A nanobody against a Streptomyces Fido domain

A phenylalanine on one of the target's helices offers its ring to a binder, with an arginine and an asparagine on either side. The target is a Fido domain-containing protein from Streptomyces, and the binder is a 118-residue nanobody. All structures and binding changes here are predicted by computation, not observed in experiments.

Target sequence: MFGAELYPTLHDKAAALLHSVARNHALIDGNKRTAWLAMRVFLRFNGAGADTAPPPVSVAGPFVEEVAQDLLDVPAIAKRLSDWFPLP

Starting nanobody: EVQLVESGGGLVQPGGSLRLSCAASGYTGGIILTGWYRQAPGKGREFVAAIVNIGVTIYADSVKGRFTISRDNSKNTVYLQMNSLRAEDTAVYYCAAGDTGGELKDYWGQGTQVTVSS

A model of the two together, with the target as the first chain:
């Protein structure tokens, strides 16, 4: 990628990570769980979401499915992640 | 239990290069994300780079194009190749890893000092 900064915020970077892993063809059945968990670890290391409960599986599962199907762009993913896992 | 040991830090001139290593020991089969973070004196911890167990990488904008994160699975080691070093890269560099063994579990190394100075 070139030009302007592509993923400027922490949540933009987390969204890019989630999107990349969820869309990766190298893993067949583990990509969605791997993507969610890698994103969760990334945000946790950076202090996001420390004071909030994560969304339930009934919400997170369909969301990750939408990401895996390329139905959400990175800004839309980042917005939802910032709502669930805010910076303190 | 996983233990992380960083190495490769040191004193280097501006424009120089260093390669940091993060060797993991113990049960490493659940590690999903390994990353590098840095902390300069008087500042908060800053994300540098991370690699997912399937090879996907992400970088802080300040290091993109200069730093490369990679992994050698045969040695359970993650590397950070740092090129074109600048004074502002001076910091203690920490390795961190996240585990997927049923609960999120975070491991941190003790850090290795990188000093970029004439």
């Amino acid at each position: 990628m070139f030009g302007a900064e592509l993923y400027p915020t922490l949540h933009d970077k987390a969204a890019a990570l989630l999107h990349s892993v969820a869309r990766n063809h190298a893993l067949i059945d583990g990509n969605k769980r791997t993507a969610w968990l890698a994103m969760r670890v990334f945000l946790r290391f950076n202090g996001a979401g420390a004071d909030t409960a994560p969304p339930p599986v009934s919400v997170a599962g369909p969301f990750v499915e939408e990401v895996a199907q390329d139905l959400l762009d990175v800004p839309a993913i980042a917005k939802r992640l910032s709502d669930w896992f805010p910076l303190p | 239990e996983v233990q992380l040991v960083e190495s490769g830090g040191g004193l280097v001139q501006p424009g120089g290069s260093l390669r940091l290593s993060c060797a993991a020991s113990g049960y490493t089969g659940g590690i999903i994300l390994t990353g590098w973070y840095r902390q300069a004196p008087g500042k908060g911890r800053e994300f540098v780079a991370a690699i997912v167990n399937i090879g996907v990488t992400i970088y802080a904008d300040s290091v993109k194009g200069r730093f490369t994160i990679s992994r050698d699975n045969s040695k359970n080691t993650v590397y950070l190749q740092m090129n074109s070093l600048r004074a502002e890269d001076t910091a203690v560099y920490y390795c961190a890893a996240g585990d997927t063994g049923g609960e999120l579990k975070d491991y941190w190394g003790q850090g290795t000092q990188v000093t970029v100075s004439s």

Numbering is sequential along each chain, not by an antibody scheme. Every swap is made in the nanobody's running best, initially the starting sequence.

1. Q: True or false: with isoleucine in place of Leu33 and phenylalanine in place of Gly98, predicted binding is less tight. A: True. Leu33, in CDR1, rests on the target's Val41 and Phe42, while Gly98, in CDR3, grazes its Val41 and Phe45. The mutant has no reliable modelled pose, and neither swap can be singled out.

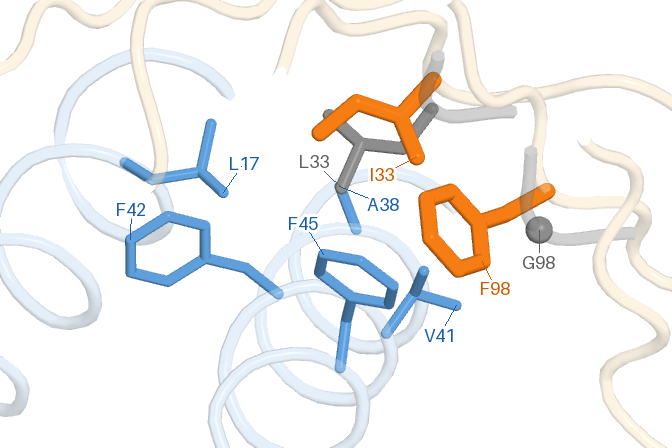
Swaps at 33 and 98 near target Val41, Phe42 and Phe45, with old side chains gray, new ones orange and target residues blue. Throughout, dashed lines are the polar contacts of just the one model drawn; the text goes by what most predictions agree on, which may be fewer bonds.

2. Q: What would you expect glutamine in place of Ile54 to do to binding? A: Probably nothing. In CDR2, Ile54 meets the target's Val21, Asn24 and Leu27. Glutamine keeps only Leu27, suggesting that the other two contacts matter little. The running best stands.

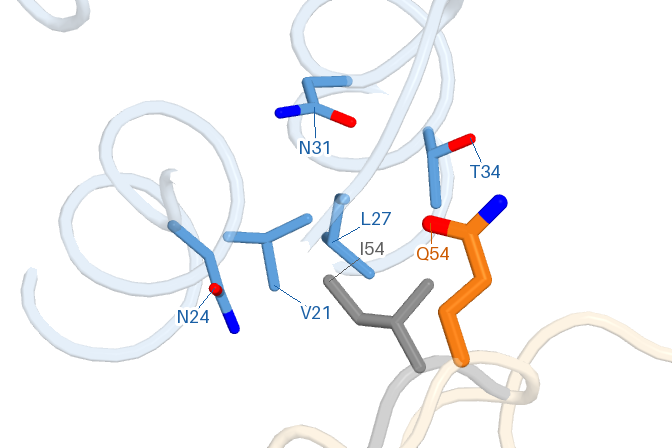
Glutamine replacing Ile54, with target Val21, Asn24 and Leu27.

3. Q: Do isoleucine in place of Val56 and threonine in place of Tyr59 weaken or strengthen the predicted association? A: Neither. These CDR2 swaps extend position 56 from the target's Val21 to Ser20 and Asn24, but remove a faint touch on its Lys13. Binder Val52 also leaves target Leu17, so gains and losses may cancel. Neither swap is kept.

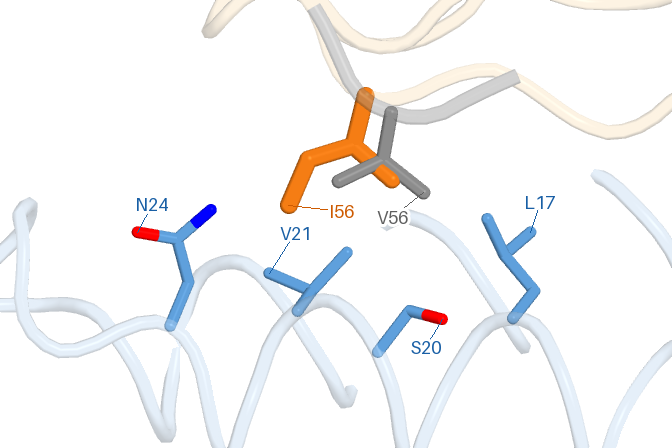
Isoleucine replacing Val56, with target Ser20, Val21 and Asn24.

4. Q: Say we put isoleucine in place of Leu104 and asparagine in place of Asp106. Gain, loss or no real change in predicted binding? A: Gain, and both CDR3 swaps carry forward. Leu104 touches only the target's Arg40, whereas isoleucine adds Val41 and Arg44. Asparagine trades aspartate's salt bridge with target Arg44 for a hydrogen bond to its backbone, still lying against Phe45. Broader packing may help, though the credit cannot be divided.

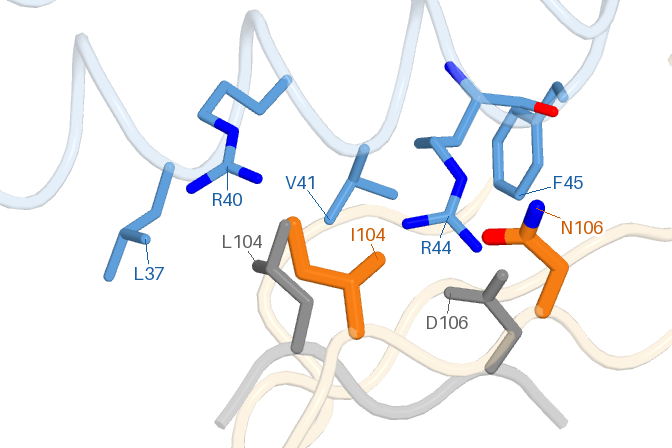
Isoleucine replacing Leu104 and asparagine replacing Asp106, with target Arg40, Val41, Arg44 and Phe45.

5. Q: Do methionine in place of Val56 and valine in place of Ile104 impair predicted binding? A: Yes. Methionine adds the target's Asn24, but the shorter valine gives up its Arg40. Binder Val52, Ile58 and Trp108 each lose a nonpolar contact too. Thinner packing may be the cost, and either swap could be responsible.

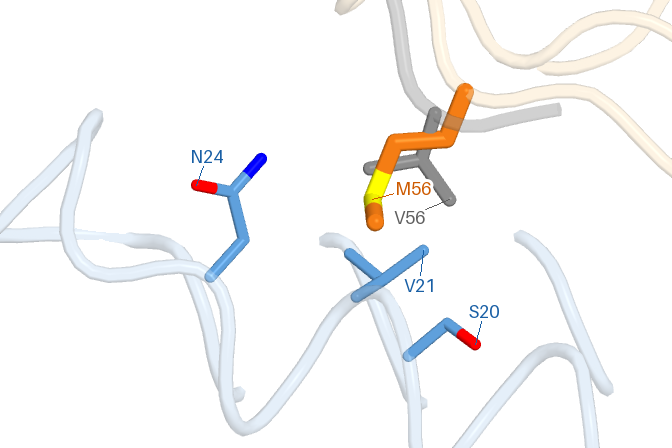
Methionine replacing Val56, with target Ser20, Val21 and Asn24.

6. Q: True or false: alanine in place of Ile32 makes predicted binding less tight. A: True. In CDR1, Ile32 covers the target's Thr34, Leu37, Ala38 and Val41. Alanine only brushes Leu37 and Ala38, its lone methyl apparently too small for this largely nonpolar patch.

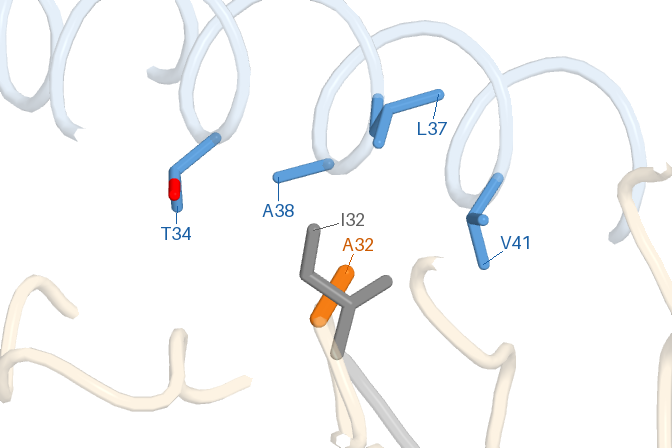
Alanine replacing Ile32, with target Thr34, Leu37, Ala38 and Val41.

7. Q: What would you expect from valine in place of Ile32? A: Probably no change in binding. Valine loses the target's Thr34 and Leu37 but holds Ala38 and Val41. A small branched side chain seems to be enough, though Ile32 stays.

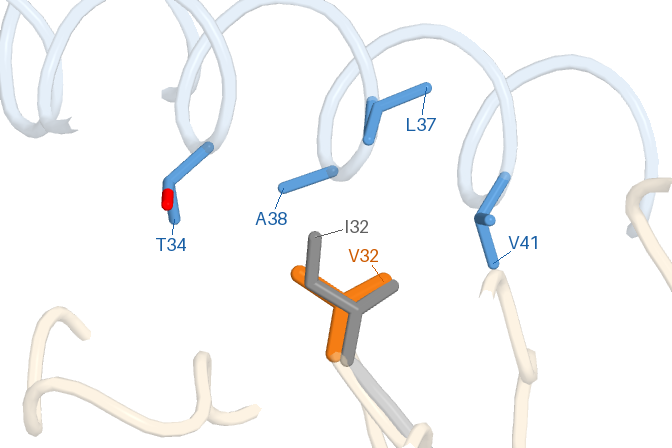
Valine replacing Ile32, with target Thr34, Leu37, Ala38 and Val41.

8. Q: Does asparagine in place of Val52 weaken or strengthen the predicted association? A: It weakens it greatly. In CDR2, Val52 sits against the target's Val21 and Ala38, and the mutant cannot be placed with confidence. Those side chains offer no hydrogen bonds, so burying an amide against them is probably costly.

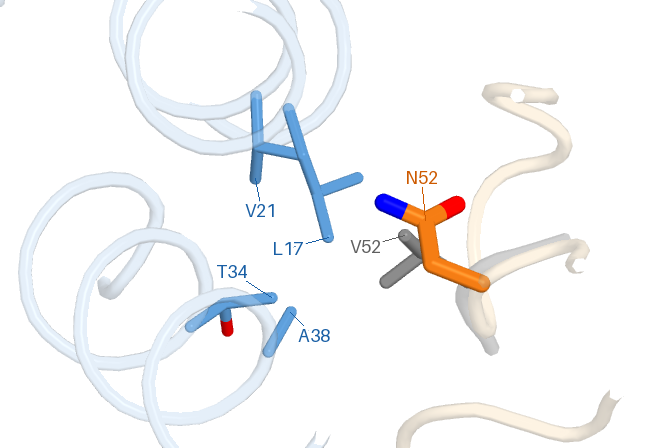
Asparagine replacing Val52, with target Leu17, Val21 and Ala38.

9. Q: Say we put glutamate in place of Thr100 and phenylalanine in place of Asn106. Gain, loss or no real change? A: No real change is predicted, and neither is kept. In CDR3, glutamate retains threonine's contact with target Leu37. Phenylalanine lies against the target's Arg44 and Phe45 without the backbone hydrogen bond, perhaps compensating with nonpolar surface.

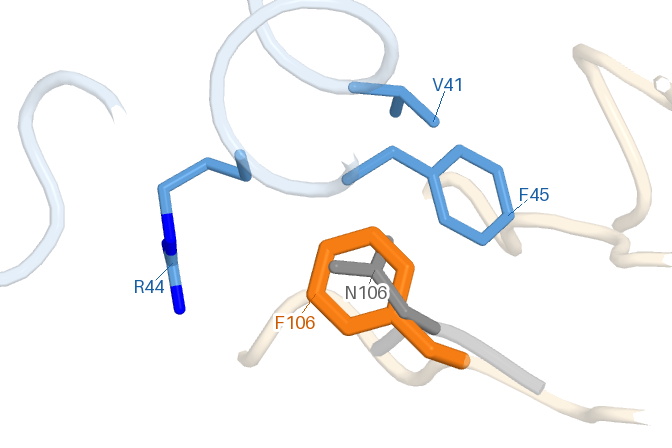
Phenylalanine replacing Asn106, with target Val41, Arg44 and Phe45.

10. Q: Do glycine in place of Leu33 and asparagine in place of Ile54 impair predicted binding? A: Yes, severely. Leu33 now spans the target's Leu17, Val41, Phe42 and Phe45, while Ile54 only skims its Val21 and Asn31. No dependable pose emerges. Removing the leucine side chain is the likelier cause, but this pair cannot prove it.

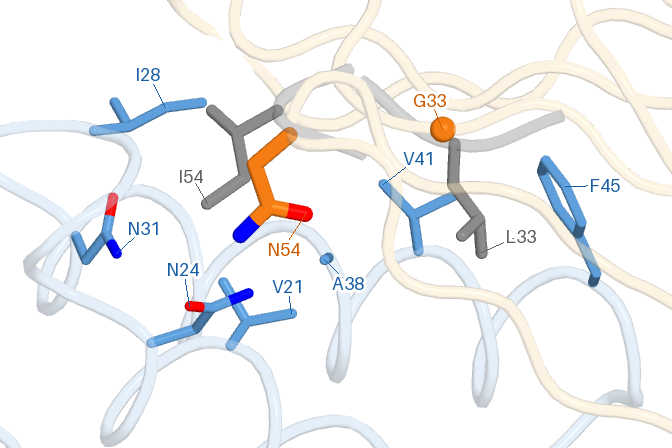
Glycine replacing Leu33 and asparagine replacing Ile54, with target Val21, Asn31, Val41 and Phe45.

11. Q: True or false: leucine in place of Ile58 makes predicted binding less tight. A: False; it is tighter, and this mutant becomes the running best. In CDR2, Ile58 meets the target's Lys13, Ala16 and Leu17. Leucine keeps Lys13 and exchanges the others for Phe42. Branching farther from the backbone may fit better against that ring.

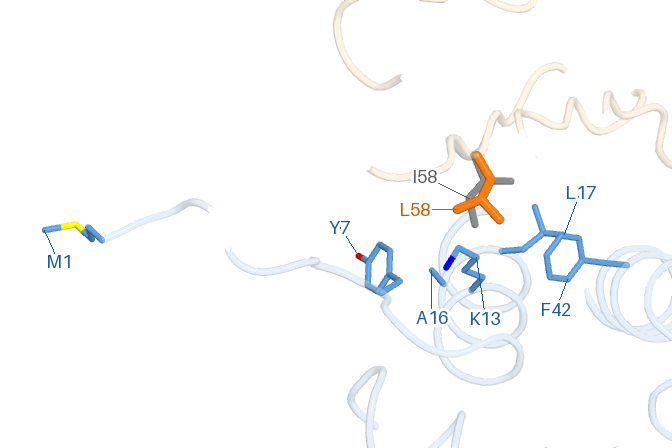
Leucine replacing Ile58, with target Lys13, Ala16, Leu17 and Phe42.

12. Q: What would you expect from valine in place of Leu33 and phenylalanine in place of Leu58? A: Probably weaker binding. Valine gains the target's Ala38 but loses Leu17 and Phe42. Phenylalanine keeps target Lys13 and trades Phe42 for Tyr7 and Ala16. Both positions thus abandon the same ring, which may explain the decline.

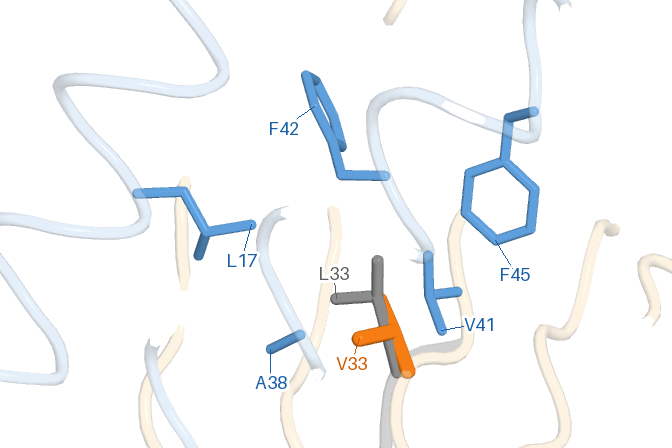
Valine replacing Leu33, with target Leu17, Ala38, Val41 and Phe42.

13. Q: Does valine in place of Leu58 weaken or strengthen the predicted association? A: It weakens it sharply. Valine still touches the target's Lys13 and Phe42, so its own contacts do not explain the drop. Elsewhere, binder Leu33 leaves target Leu17 and binder Asn106 loses its hydrogen bond, hinting that the nanobody sits differently.

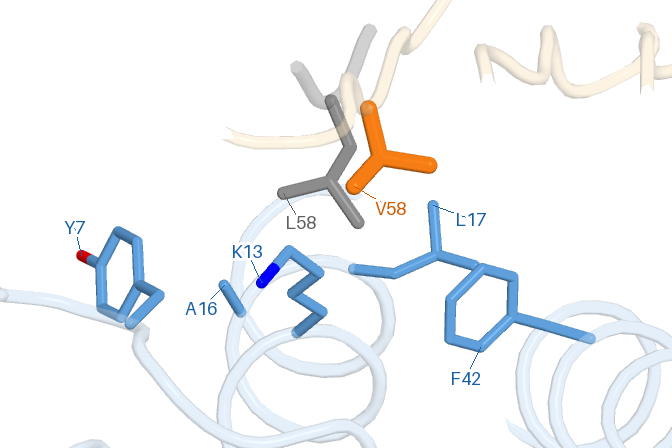
Valine replacing Leu58, with target Lys13, Leu17 and Phe42.

14. Q: Say we put isoleucine in place of Asn106. Gain, loss or no real change in predicted binding? A: Gain, and the swap joins the running best. Isoleucine gives up the backbone hydrogen bond but still meets the target's Arg44 and Phe45. Its shape may suit the ring and arginine's hydrocarbon stem well enough to outweigh that loss.

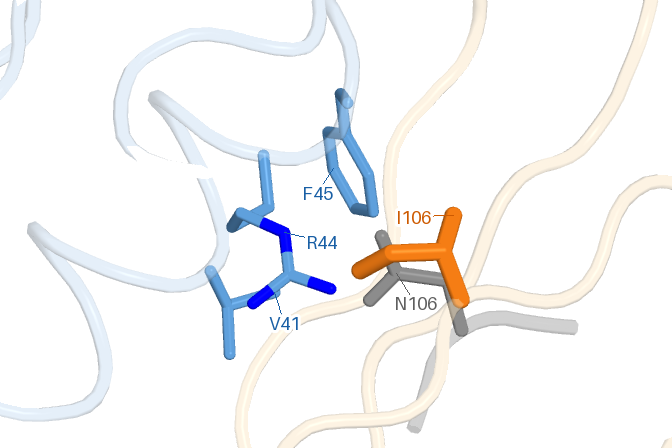
Isoleucine replacing Asn106, with target Val41, Arg44 and Phe45.

15. Q: Does phenylalanine in place of Leu33 impair predicted binding? A: Yes, badly. It touches the same target residues, Leu17, Val41, Phe42 and Phe45. However, binder Phe47 and Leu58 lose target Lys13, and binder Val52 loses target Leu17. The bulkier ring may prop the surfaces apart.

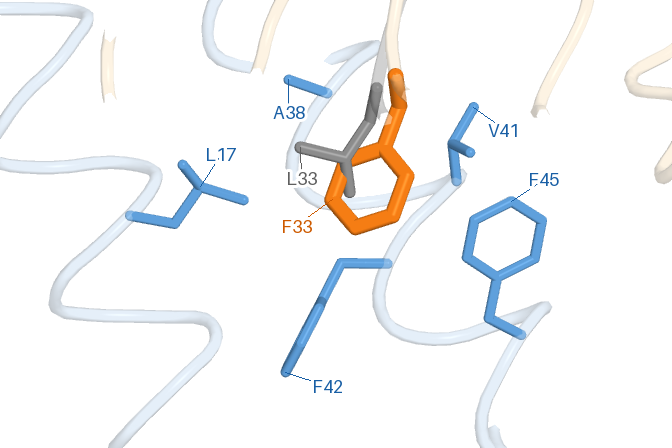
Phenylalanine replacing Leu33, with target Leu17, Val41, Phe42 and Phe45.

16. Q: True or false: threonine in place of Ile54 makes predicted binding less tight. A: False; it is roughly equal, and Ile54 stays. Isoleucine now rests on the target's Thr34, which threonine scarcely reaches. As with glutamine, little seems to depend on this position's contacts.

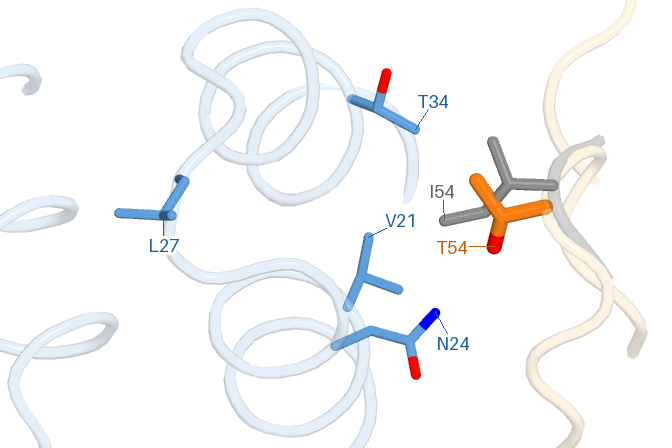
Threonine replacing Ile54, with target Val21, Asn24 and Thr34.

17. Q: What would you expect from aspartate in place of Leu33? A: Probably much weaker binding. The mutant has no trustworthy pose. Leucine's target partners, Leu17, Val41, Phe42 and Phe45, are all hydrophobic, so a carboxylate would presumably shed its water with nothing to pair with.

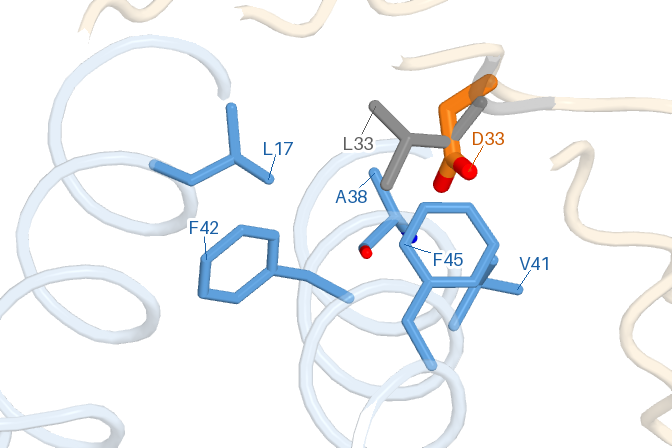
Aspartate replacing Leu33, laid onto the earlier design's pose, with target Leu17, Val41, Phe42 and Phe45.

18. Q: Do glutamate in place of Gly98 and leucine in place of Ile106 weaken or strengthen the predicted association? A: They weaken it. Leucine keeps the target's Arg44 and Phe45, while glutamate presses on its Val41, which glycine hardly touches. Binder Ile32 loses target Thr34 and Val41, and binder Leu33 loses target Phe45, despite new contacts elsewhere. Glutamate may crowd this nonpolar spot, but its effect is not isolated.

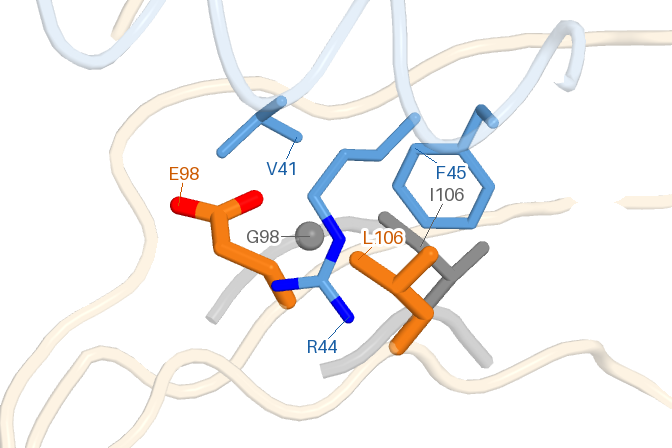
Glutamate replacing Gly98 and leucine replacing Ile106, with target Val41, Arg44 and Phe45.

The overall best is mutant 14, carrying Leu58, Ile104 and Ile106. It has a confidently modelled interface and is predicted to bind far better than the start.

Final nanobody: EVQLVESGGGLVQPGGSLRLSCAASGYTGGIILTGWYRQAPGKGREFVAAIVNIGVTLYADSVKGRFTISRDNSKNTVYLQMNSLRAEDTAVYYCAAGDTGGEIKIYWGQGTQVTVSS

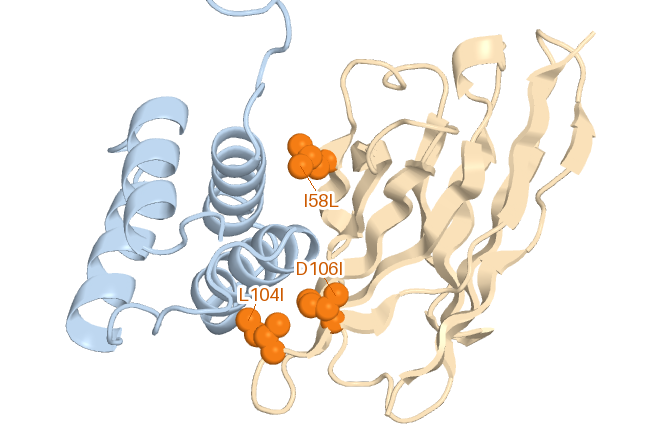
The final complex, with the target pale blue, the nanobody pale orange and side chains that differ from the start as orange spheres.

For this target, the predictions favor closely fitted aliphatic side chains on the binder. Leu33 belongs against the target's Leu17, Val41, Phe42 and Phe45, Val52 against its Leu17, Val21 and Ala38, and Leu58 against its Lys13 and Phe42. Binder position 32 takes isoleucine or valine. Isoleucines at 104 and 106 cover the target's stretch from Arg40 to Phe45, with no salt bridge needed. In the binder's framework, Tyr37, Phe47 and Trp108 add packing on the target's phenylalanines, and Tyr37 hydrogen-bonds to target Asn46, though these go untested. Binder position 54 tolerates polar side chains.

The predictions argue against charge or an aromatic ring at 33, an amide at 52, alanine at 32 and valine at 58. Enlarging Gly98 is also suspect, although it is only tried alongside other swaps.